The target was the flagellar secretion chaperone FliS from Clostridia.

Target sequence: MNNYGYQNYKQQSISTMTSGELLTLLFDESAKRLTKAEMAVKAENYPEFEACMNRVSEIIRYLDSTLDKTYSIGQEISKLYEYFQFQIARIKAGRNIELIQNLRSMLLDLKNTFKEADRITQAELVKN

Starting nanobody, numbered sequentially along the chain: EVQLVESGGGLVQPGGSLRLSCAASGFTFSEALMGWFRQAPGQEREFVAAIIVSLDITDYSDSAEGRFTISRDNAKNTVYLQMNSLKPEDTGVYFCARLRISRGRVTADVWGQGTQVTVSS

Modelled complex:
């Protein structure tokens, strides 16, 4: 048995975490940070607010890096992540709590979309 | 060349602690998704813990939650597994892995050679 066959066998037998589970973790962390950002604005803790918003931006950048952009749906989701970065900039400029709440809601909606796609498989997020 | 070298295994009594280290080389560690897995004799490898190095975001198996802590040191390109309150069922070979997302799955594309952990009275 060659080294590639052994490594492939090990790889196939150890898939204990789907990308949907990883994405769920990242979306939930983002929502948690947006809740903390809202609380920080209400408490006039602007350094904490900035830190929370920057953290969300970092997570969204990582999420973008996980997309398979050879598929059109991956390119469309990347545009949605660009829109989220634009909303983060608006939130940081105006400290608008309603925009924080809207972004949190959109991230949670996208989480649910990814959970359904993961159930079907990534290969079924198909180019049209 | 990508390499992962585990160390820190050994024999310990139940209730004891061990800290495993995984020294990484040959890739950009700060951008990696890293994990720890373990394999008991006659069993398949099972997930223990993972870390997104750039974000310091961690995830744990049910059996590790509350007892084990994954961490990293970017200056040393090293991932750690702090294991507390060890039980005989934690006995096995512990492997460090570099993980990636592929086709809707998180899979290991590089494995270390493993370090033995034995918990017995």
């Amino acid at each position: 048995m060659n080294n590639y066959g052994y490594q492939n066998y090990k790889q196939q037998s150890i898939s204990t975490m789907t990308s949907g589970e990883l994405l769920t973790l990242l979306f939930d962390e983002s929502a948690k940070r947006l809740t903390k950002a809202e609380m920080a604005v209400k408490a006039e803790n602007y350094p904490e607010f900035e830190a929370c918003m920057n953290r969300v931006s970092e997570i969204i950048r990582y999420l973008d890096s996980t997309l398979d952009k050879t598929y059109s749906i991956g390119q469309e989701i990347s545009k949605l992540y660009e829109y989220f970065q634009f909303q983060i900039a608006r939130i940081k400029a105006g400290r608008n709590i309603e925009l924080i709440q809207n972004l949190r809601s959109m991230l949670l909606d996208l989480k649910n979309t990814f959970k359904e796609a993961d159930r079907i498989t990534q290969a079924e997020l198909v180019k049209n | 060349e990508v390499q992962l070298v585990e160390s820190g295994g050994g024999l310990v009594q139940p209730g004891g602690s061990l800290r495993l280290s995984c020294a990484a080389s040959g890739f950009t560690f700060s951008e990696a998704l890293m994990g720890w897995f373990r394999q008991a004799p006659g069993q398949e490898r099972e997930f223990v813990a993972a870390i997104i190095v750039s974000l310091d975001i961690t995830d744990y198996s049910d059996s590790a939650e509350g007892r084990f802590t994954i961490s990293r040191d970017n200056a040393k390109n090293t991932v750690y597994l702090q294991m507390n309150s060890l039980k005989p069922e934690d006995t096995g070979v512990y492997f460090c892995a570099r993980l990636r997302i592929s086709r809707g799955r998180v899979t290991a594309d590089v494995w270390g050679q493993g370090t033995q952990v034995t918990v017995s009275s």

Every structure and outcome below came from computational prediction, and none from measurement.

## Candidate 1

Two substitutions were made in the binder: aspartate 59 to tyrosine in CDR2 and threonine 107 to leucine in CDR3. Asp59 had rested against target Met17 and Leu25, while Thr107 had no steady partner. What the pair produced was tighter predicted binding, and it became the running best.

Tyr59 lay against target Met17, and Leu107 reached target Ser13 and Ser15. Binder Phe37 and Val106 gained contacts with target Thr16, although binder Ile52 lost target Leu22. A fuller grip on target residues 13 to 17 probably helped, but the two substitutions were not separated here.

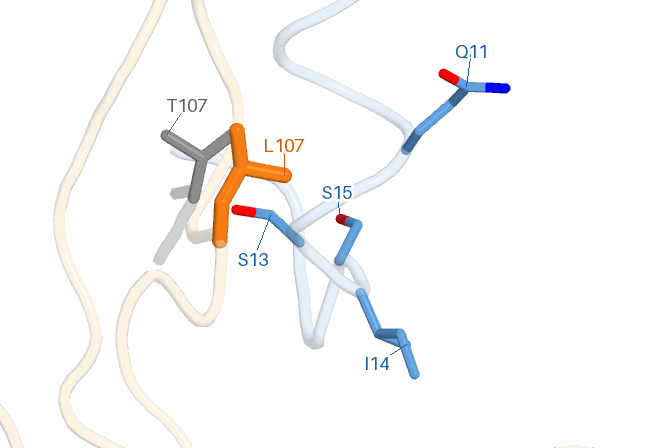
Threonine 107 to leucine, with the old side chain gray, the new one orange, and target Gln11, Ser13, Ile14 and Ser15 blue. Throughout, dashed lines are the polar contacts of just the one model drawn; a bond that most other predictions lack is treated as absent in the text.

## Candidate 2

This candidate changed aspartate 56 to glutamate, arginine 103 to tyrosine and valine 106 to tryptophan. Asp56 had grazed target Arg55, and Arg103 had made no lasting contact. Val106 had formed backbone hydrogen bonds with target Thr16 and Met17 while packing against Met17 and Leu22. The set was predicted to underperform the running best by a wide margin.

No reliable binding arrangement emerged. Tryptophan may have been too bulky to preserve the backbone pairing, though the other substitutions could have contributed.

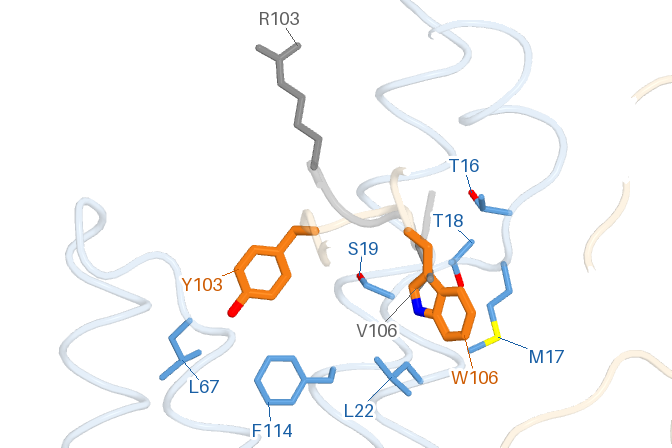
Valine 106 to tryptophan and arginine 103 to tyrosine, with target residues including Thr16, Met17, Ser19 and Leu22.

## Candidate 3

In CDR3, arginine 100 went to glutamate, leucine 107 back to threonine and alanine 108 to proline. Arg100 had lacked a steady partner, Leu107 had lain against target Ser13 and Ser15, and Ala108 had brushed target Gln12 and Ile14. The entry was a predicted improvement on the running best, and all three substitutions were carried forward.

Thr107 packed against target Ile14 and Ser15, and Pro108 also met Ile14. Glu100 made no consistent contact. Proline restricts the backbone and offers a nonpolar ring, so it may have steadied the loop against the target's isoleucine.

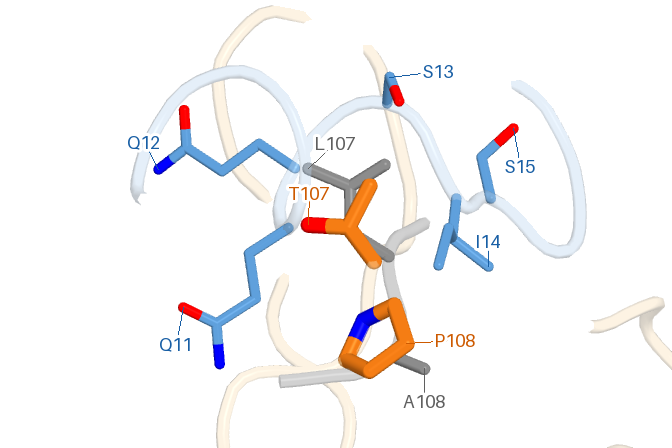
Leucine 107 to threonine and alanine 108 to proline, with target Gln11 through Ser15.

## Candidate 4

The substitutions were isoleucine 52 to tryptophan and glutamate 100 to leucine. Ile52, in CDR2, had sat against target Leu26 and Tyr62, whereas Glu100 had no regular contact. It would seem that the pair left predicted affinity far lower.

The binder could not be placed with confidence. Crowding of the target's helices by the large indole ring was a plausible cause, although tryptophan was not tested alone.

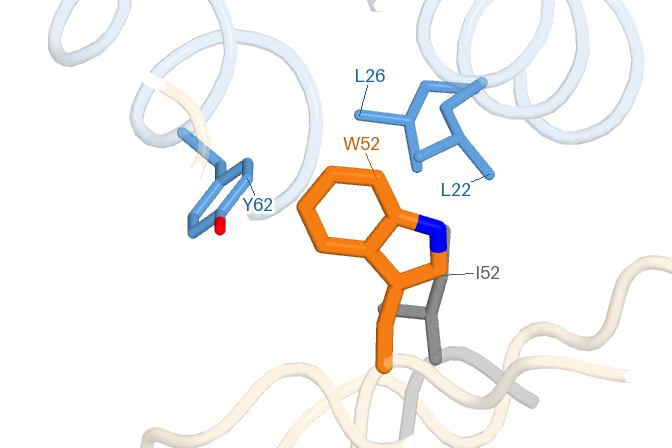
Isoleucine 52 to tryptophan, with target Leu22, Leu26 and Tyr62.

## Candidate 5

This set comprised threonine 58 to tyrosine, glycine 104 to leucine and threonine 107 to valine. Thr58 had skimmed target Leu25, the Gly104 backbone had hydrogen-bonded to target Ser19, and Thr107 had contacted target Ile14 and Ser15. What the set produced was essentially unaltered predicted binding, and it was not retained.

Tyr58 remained peripheral, Leu104 kept the bond between backbones, and Val107 had no stable contact. Binder Ser102 and Arg103 gained backbone hydrogen bonds to target Ser19, and binder Ile57 met target Arg55. Gains and losses may have cancelled.

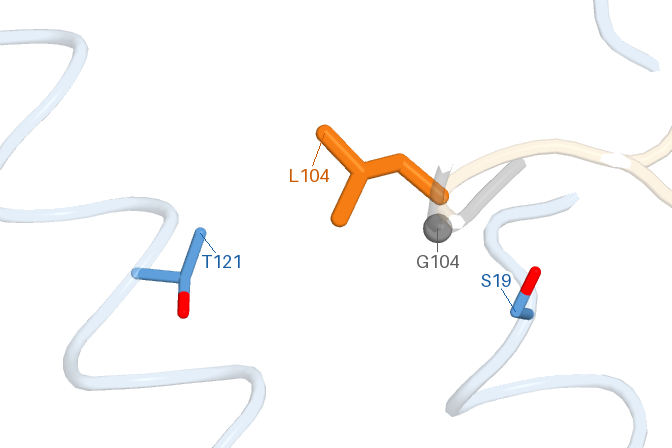
Glycine 104 to leucine, with target Ser19 and Thr121.

## Candidate 6

The sole substitution was tyrosine 59 to aspartate, removing a ring that had leaned on target Met17. In the prediction, it fell far short of the running best.

Asp59 still reached Met17, but binder Phe47 lost target Thr16. This reversal suggested that the tyrosine had mattered in candidate 1, perhaps because an aromatic ring covers this largely nonpolar patch better than a short, charged group.

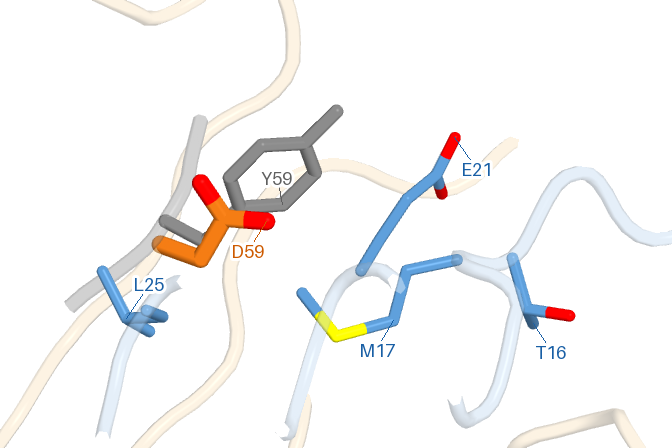
Tyrosine 59 to aspartate, with target Thr16, Met17, Glu21 and Leu25.

## Candidate 7

In CDR2, leucine 55 was changed to serine. Leu55 had nestled against target Glu58, Ile59 and Tyr62, with a backbone hydrogen bond to target Arg55. The entry was a large predicted regression from the running best.

The model gave no dependable complex. Small, polar serine probably could not replace the hydrophobic packing that leucine supplied along this target helix.

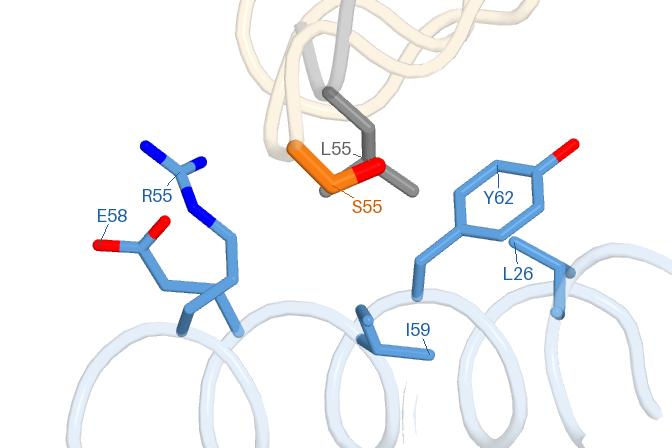
Leucine 55 to serine, with target Leu26, Arg55, Glu58, Ile59 and Tyr62.

## Candidate 8

Proline 108 was returned to alanine. Its ring had rested on target Ile14. The substitution appeared to leave computed affinity lower.

Ala108 only brushed target Ser13 and Ile14. This supported a contribution from proline in candidate 3, whether through packing, loop stiffness or both.

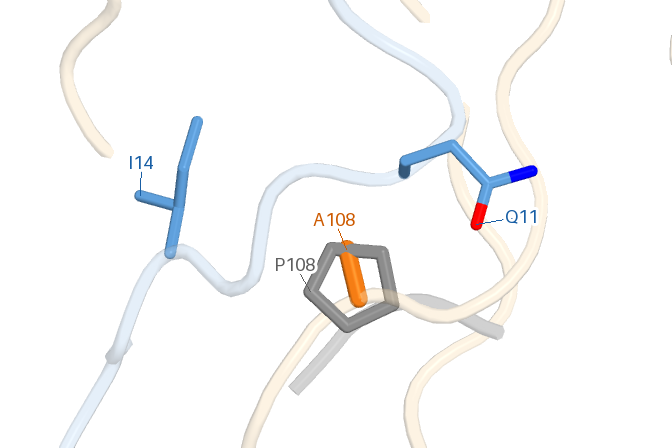
Proline 108 to alanine, with target Gln11 and Ile14.

## Candidate 9

Leucine 99 to asparagine was combined with proline 108 to phenylalanine. These CDR3 residues had contacted target Thr16 and Ile14, respectively. What the combination produced was much weaker predicted binding.

The binder's placement was too uncertain to assign contacts. Lost nonpolar surface at position 99, or added bulk and backbone freedom at 108, could have been responsible.

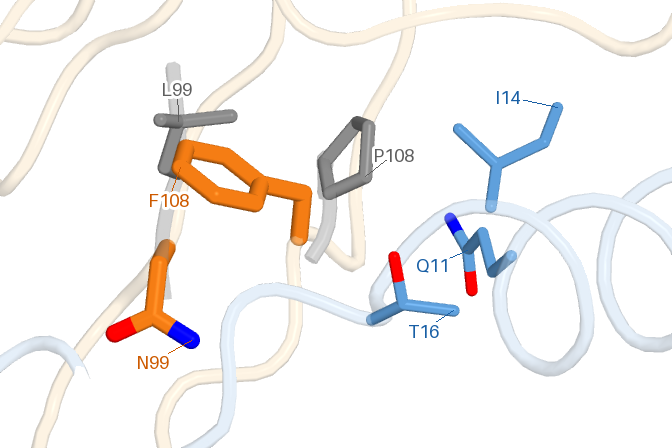
Proline 108 to phenylalanine and leucine 99 to asparagine, with target Gln11, Ile14 and Thr16.

## Candidate 10

In CDR1, leucine 33 was changed to isoleucine. Leu33 had made only glancing contact with target Tyr62. The candidate was predicted to outperform the running best and took its place.

Ile33 touched Tyr62 just as lightly. Elsewhere, binder Tyr59 gained a hydrogen bond to target Thr16 and packing against Thr16 and Leu25. The contacts of residue 33 did not explain the gain, but its altered branching may have helped neighbouring side chains settle.

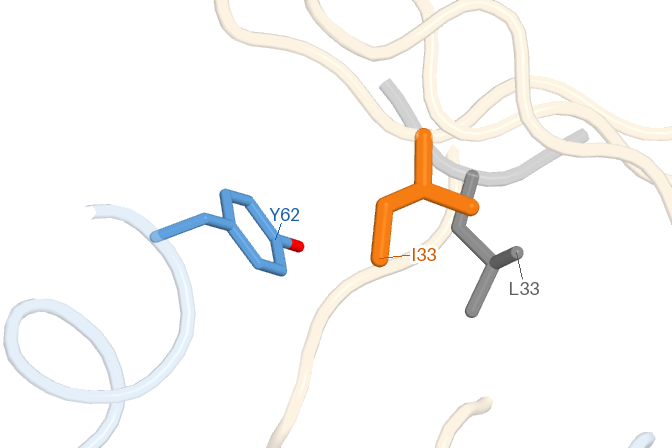
Leucine 33 to isoleucine, with target Tyr62.

## Candidate 11

The substitutions were serine 54 to alanine, tyrosine 59 to aspartate and glutamate 100 to serine. Ser54 had grazed target Glu58 and Tyr62, Tyr59 had engaged target Thr16, Met17 and Leu25, and Glu100 had no fixed partner. This entry was a steep computed decline from the running best.

Ala54 grazed only Glu58, Asp59 kept only Leu25, and Ser100 found no steady contact. The binder shifted, and its Val106 lost the backbone bonds to target Thr16. Given candidate 6, removal of the tyrosine was the likeliest cause.

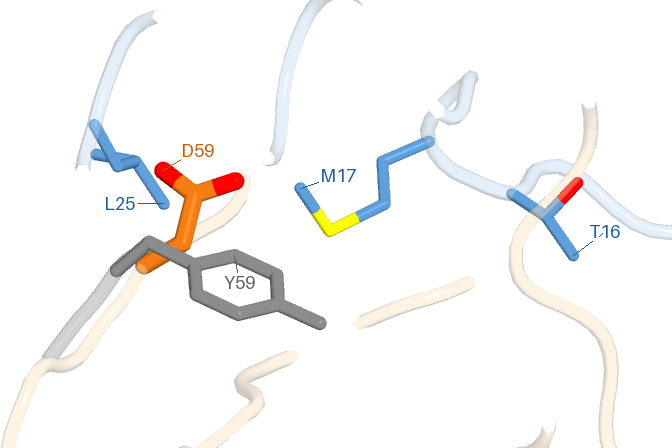
Tyrosine 59 to aspartate, with target Thr16, Met17 and Leu25.

## Candidate 12

This candidate changed serine 54 to tyrosine, leucine 55 to methionine and tyrosine 59 to threonine. Ser54 had lightly touched target Glu58 and Tyr62, and Leu55 had packed against both and against target Ile59. Binder Tyr59 had spanned target Thr16, Met17 and Leu25. It would seem that the set left modelled affinity much lower.

Tyr54 hydrogen-bonded to Glu58 and Met55 preserved the leucine's contacts, but Thr59 reached only Leu25. The binder moved, its Ile57 losing target Leu26 and Ile59, and its Val106 losing the backbone pairing with target Thr16. One new bond apparently could not offset these losses, which may have stemmed from the smaller residue at 59.

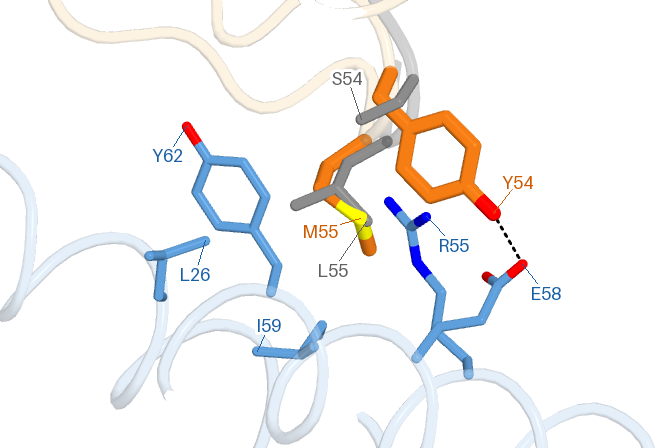
Leucine 55 to methionine and serine 54 to tyrosine, with target Leu26, Arg55, Glu58, Ile59 and Tyr62.

## Candidate 13

Valine 106 to histidine was tried alone. Val106 had paired with the backbone of target Thr16 and Met17 and packed against Met17 and Leu22. What histidine produced was far weaker predicted binding.

His106 retained the packing and one hydrogen bond to Thr16, but paired backbone to backbone only with Met17. Binder Tyr59 lost its bond to target Thr16, while binder Leu55 and Ile57 lost target Ile59 and Glu29, respectively. The larger, more polar ring seemed to disturb the fit as far away as CDR2.

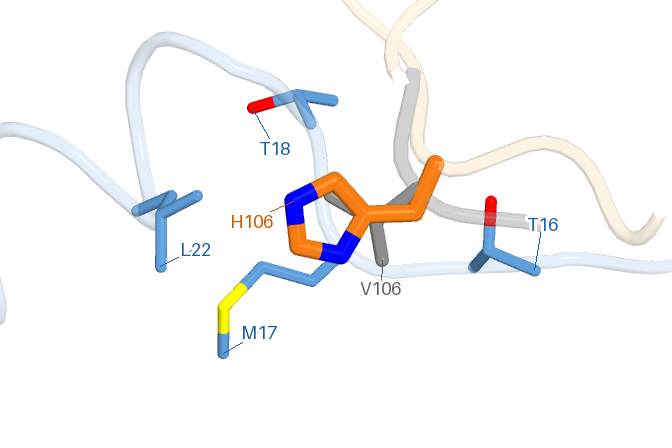
Valine 106 to histidine, with target Thr16, Met17, Thr18 and Leu22.

## Candidate 14

Tyrosine 59 to aspartate was paired with valine 106 to leucine. Both old residues had engaged target Thr16 and Met17, with Tyr59 also reaching target Leu25 and Val106 target Leu22. The pair stood far below the running best in the prediction.

Asp59 touched only Met17. Leu106 kept the valine's packing but lost the bonds to Thr16. Binder Arg105 gained target Thr18 but lost its hydrogen bond to target Ser15, from which binder Thr107 also withdrew. Aspartate alone had already been costly, so leucine's share remained uncertain.

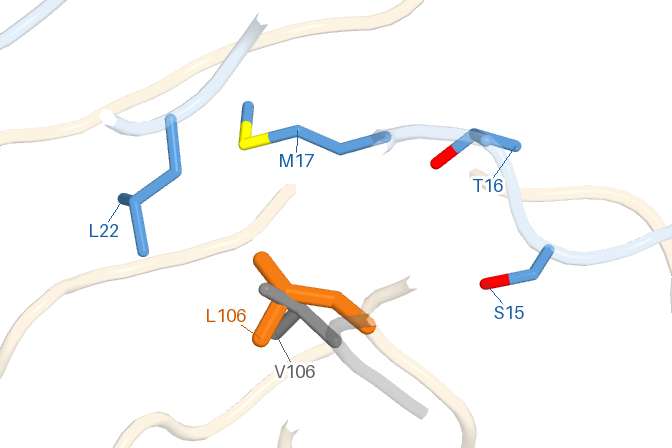
Valine 106 to leucine, with target Ser15, Thr16, Met17 and Leu22.

## Candidate 15

Tyrosine 59 to aspartate was made alone, now in the binder carrying Ile33. Tyr59 had hydrogen-bonded to target Thr16 and covered Thr16, Met17 and Leu25. The entry was a large predicted regression from the running best.

Asp59 kept Leu25 but sat near the negatively charged target Glu21. The binder shifted, losing the backbone pairing of its Val106 with target Thr16 and the contact of its Thr107 with target Ser15. Repulsion may have contributed, but loss of the aromatic side chain better fitted all the variants, including neutral threonine.

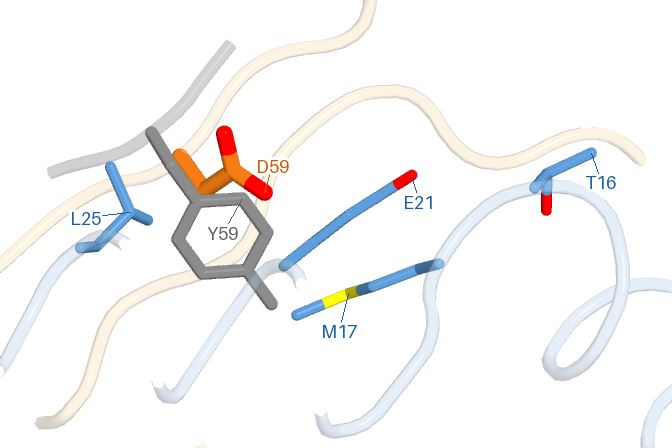
Tyrosine 59 to aspartate, with target Thr16, Met17, Glu21 and Leu25.

## Candidate 16

The substitutions were tyrosine 59 to aspartate, isoleucine 101 to proline and arginine 105 to glycine. Tyr59 had bridged target Thr16, Met17 and Leu25, Ile101 had rested on target Leu22, and Arg105 had hydrogen-bonded to target Ser15. Together they appeared to leave expected affinity far lower.

No trustworthy placement was found. Beyond the likely cost of aspartate, proline and glycine may have reshaped CDR3 while removing two contacting side chains.

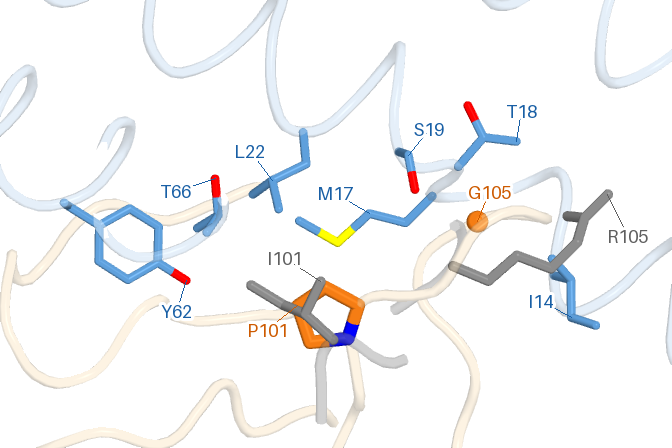
Arginine 105 to glycine and isoleucine 101 to proline, with target residues including Met17, Ser19, Leu22 and Thr66.

## The resulting design

Candidate 10 was the best overall, with a confidently modelled interface and a far better predicted standing than the start.

Its sequence: EVQLVESGGGLVQPGGSLRLSCAASGFTFSEAIMGWFRQAPGQEREFVAAIIVSLDITYYSDSAEGRFTISRDNAKNTVYLQMNSLKPEDTGVYFCARLEISRGRVTPDVWGQGTQVTVSS

It carried leucine 33 to isoleucine, aspartate 59 to tyrosine, arginine 100 to glutamate and alanine 108 to proline.

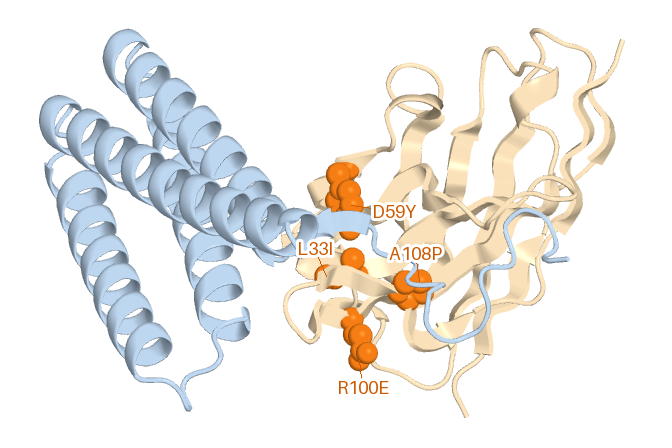
The whole final complex, with the target pale blue, the binder pale orange, and side chains that differ from the start as orange spheres.

## What the predictions favored

The predictions favored a binder that held two parts of FliS together. Along the loop and strand from target Ile14 to Ser19, binder Gly104 and Val106 supplied backbone hydrogen bonds, with compact valine preferred at 106. Binder Pro108 covered target Ile14 alongside framework Phe37, Arg45 and Trp111. On the helical face, around target Leu22, Leu25, Leu26, Ile59 and Tyr62, the favored binder side chains were aliphatic: Ile52, Leu55, Ile57 and Ile101. Binder Tyr59 linked the two regions through aromatic packing and a hydrogen bond, apparently helped by Ile33. Binder Glu100 was carried along without evidence of its own benefit.

In the binder, single substitutions argued against aspartate at 59, serine at 55, histidine at 106 and, less strongly, alanine at 108. Large aromatic residues at 52, 106 and 108 also looked best avoided, though that evidence came only from combined substitutions.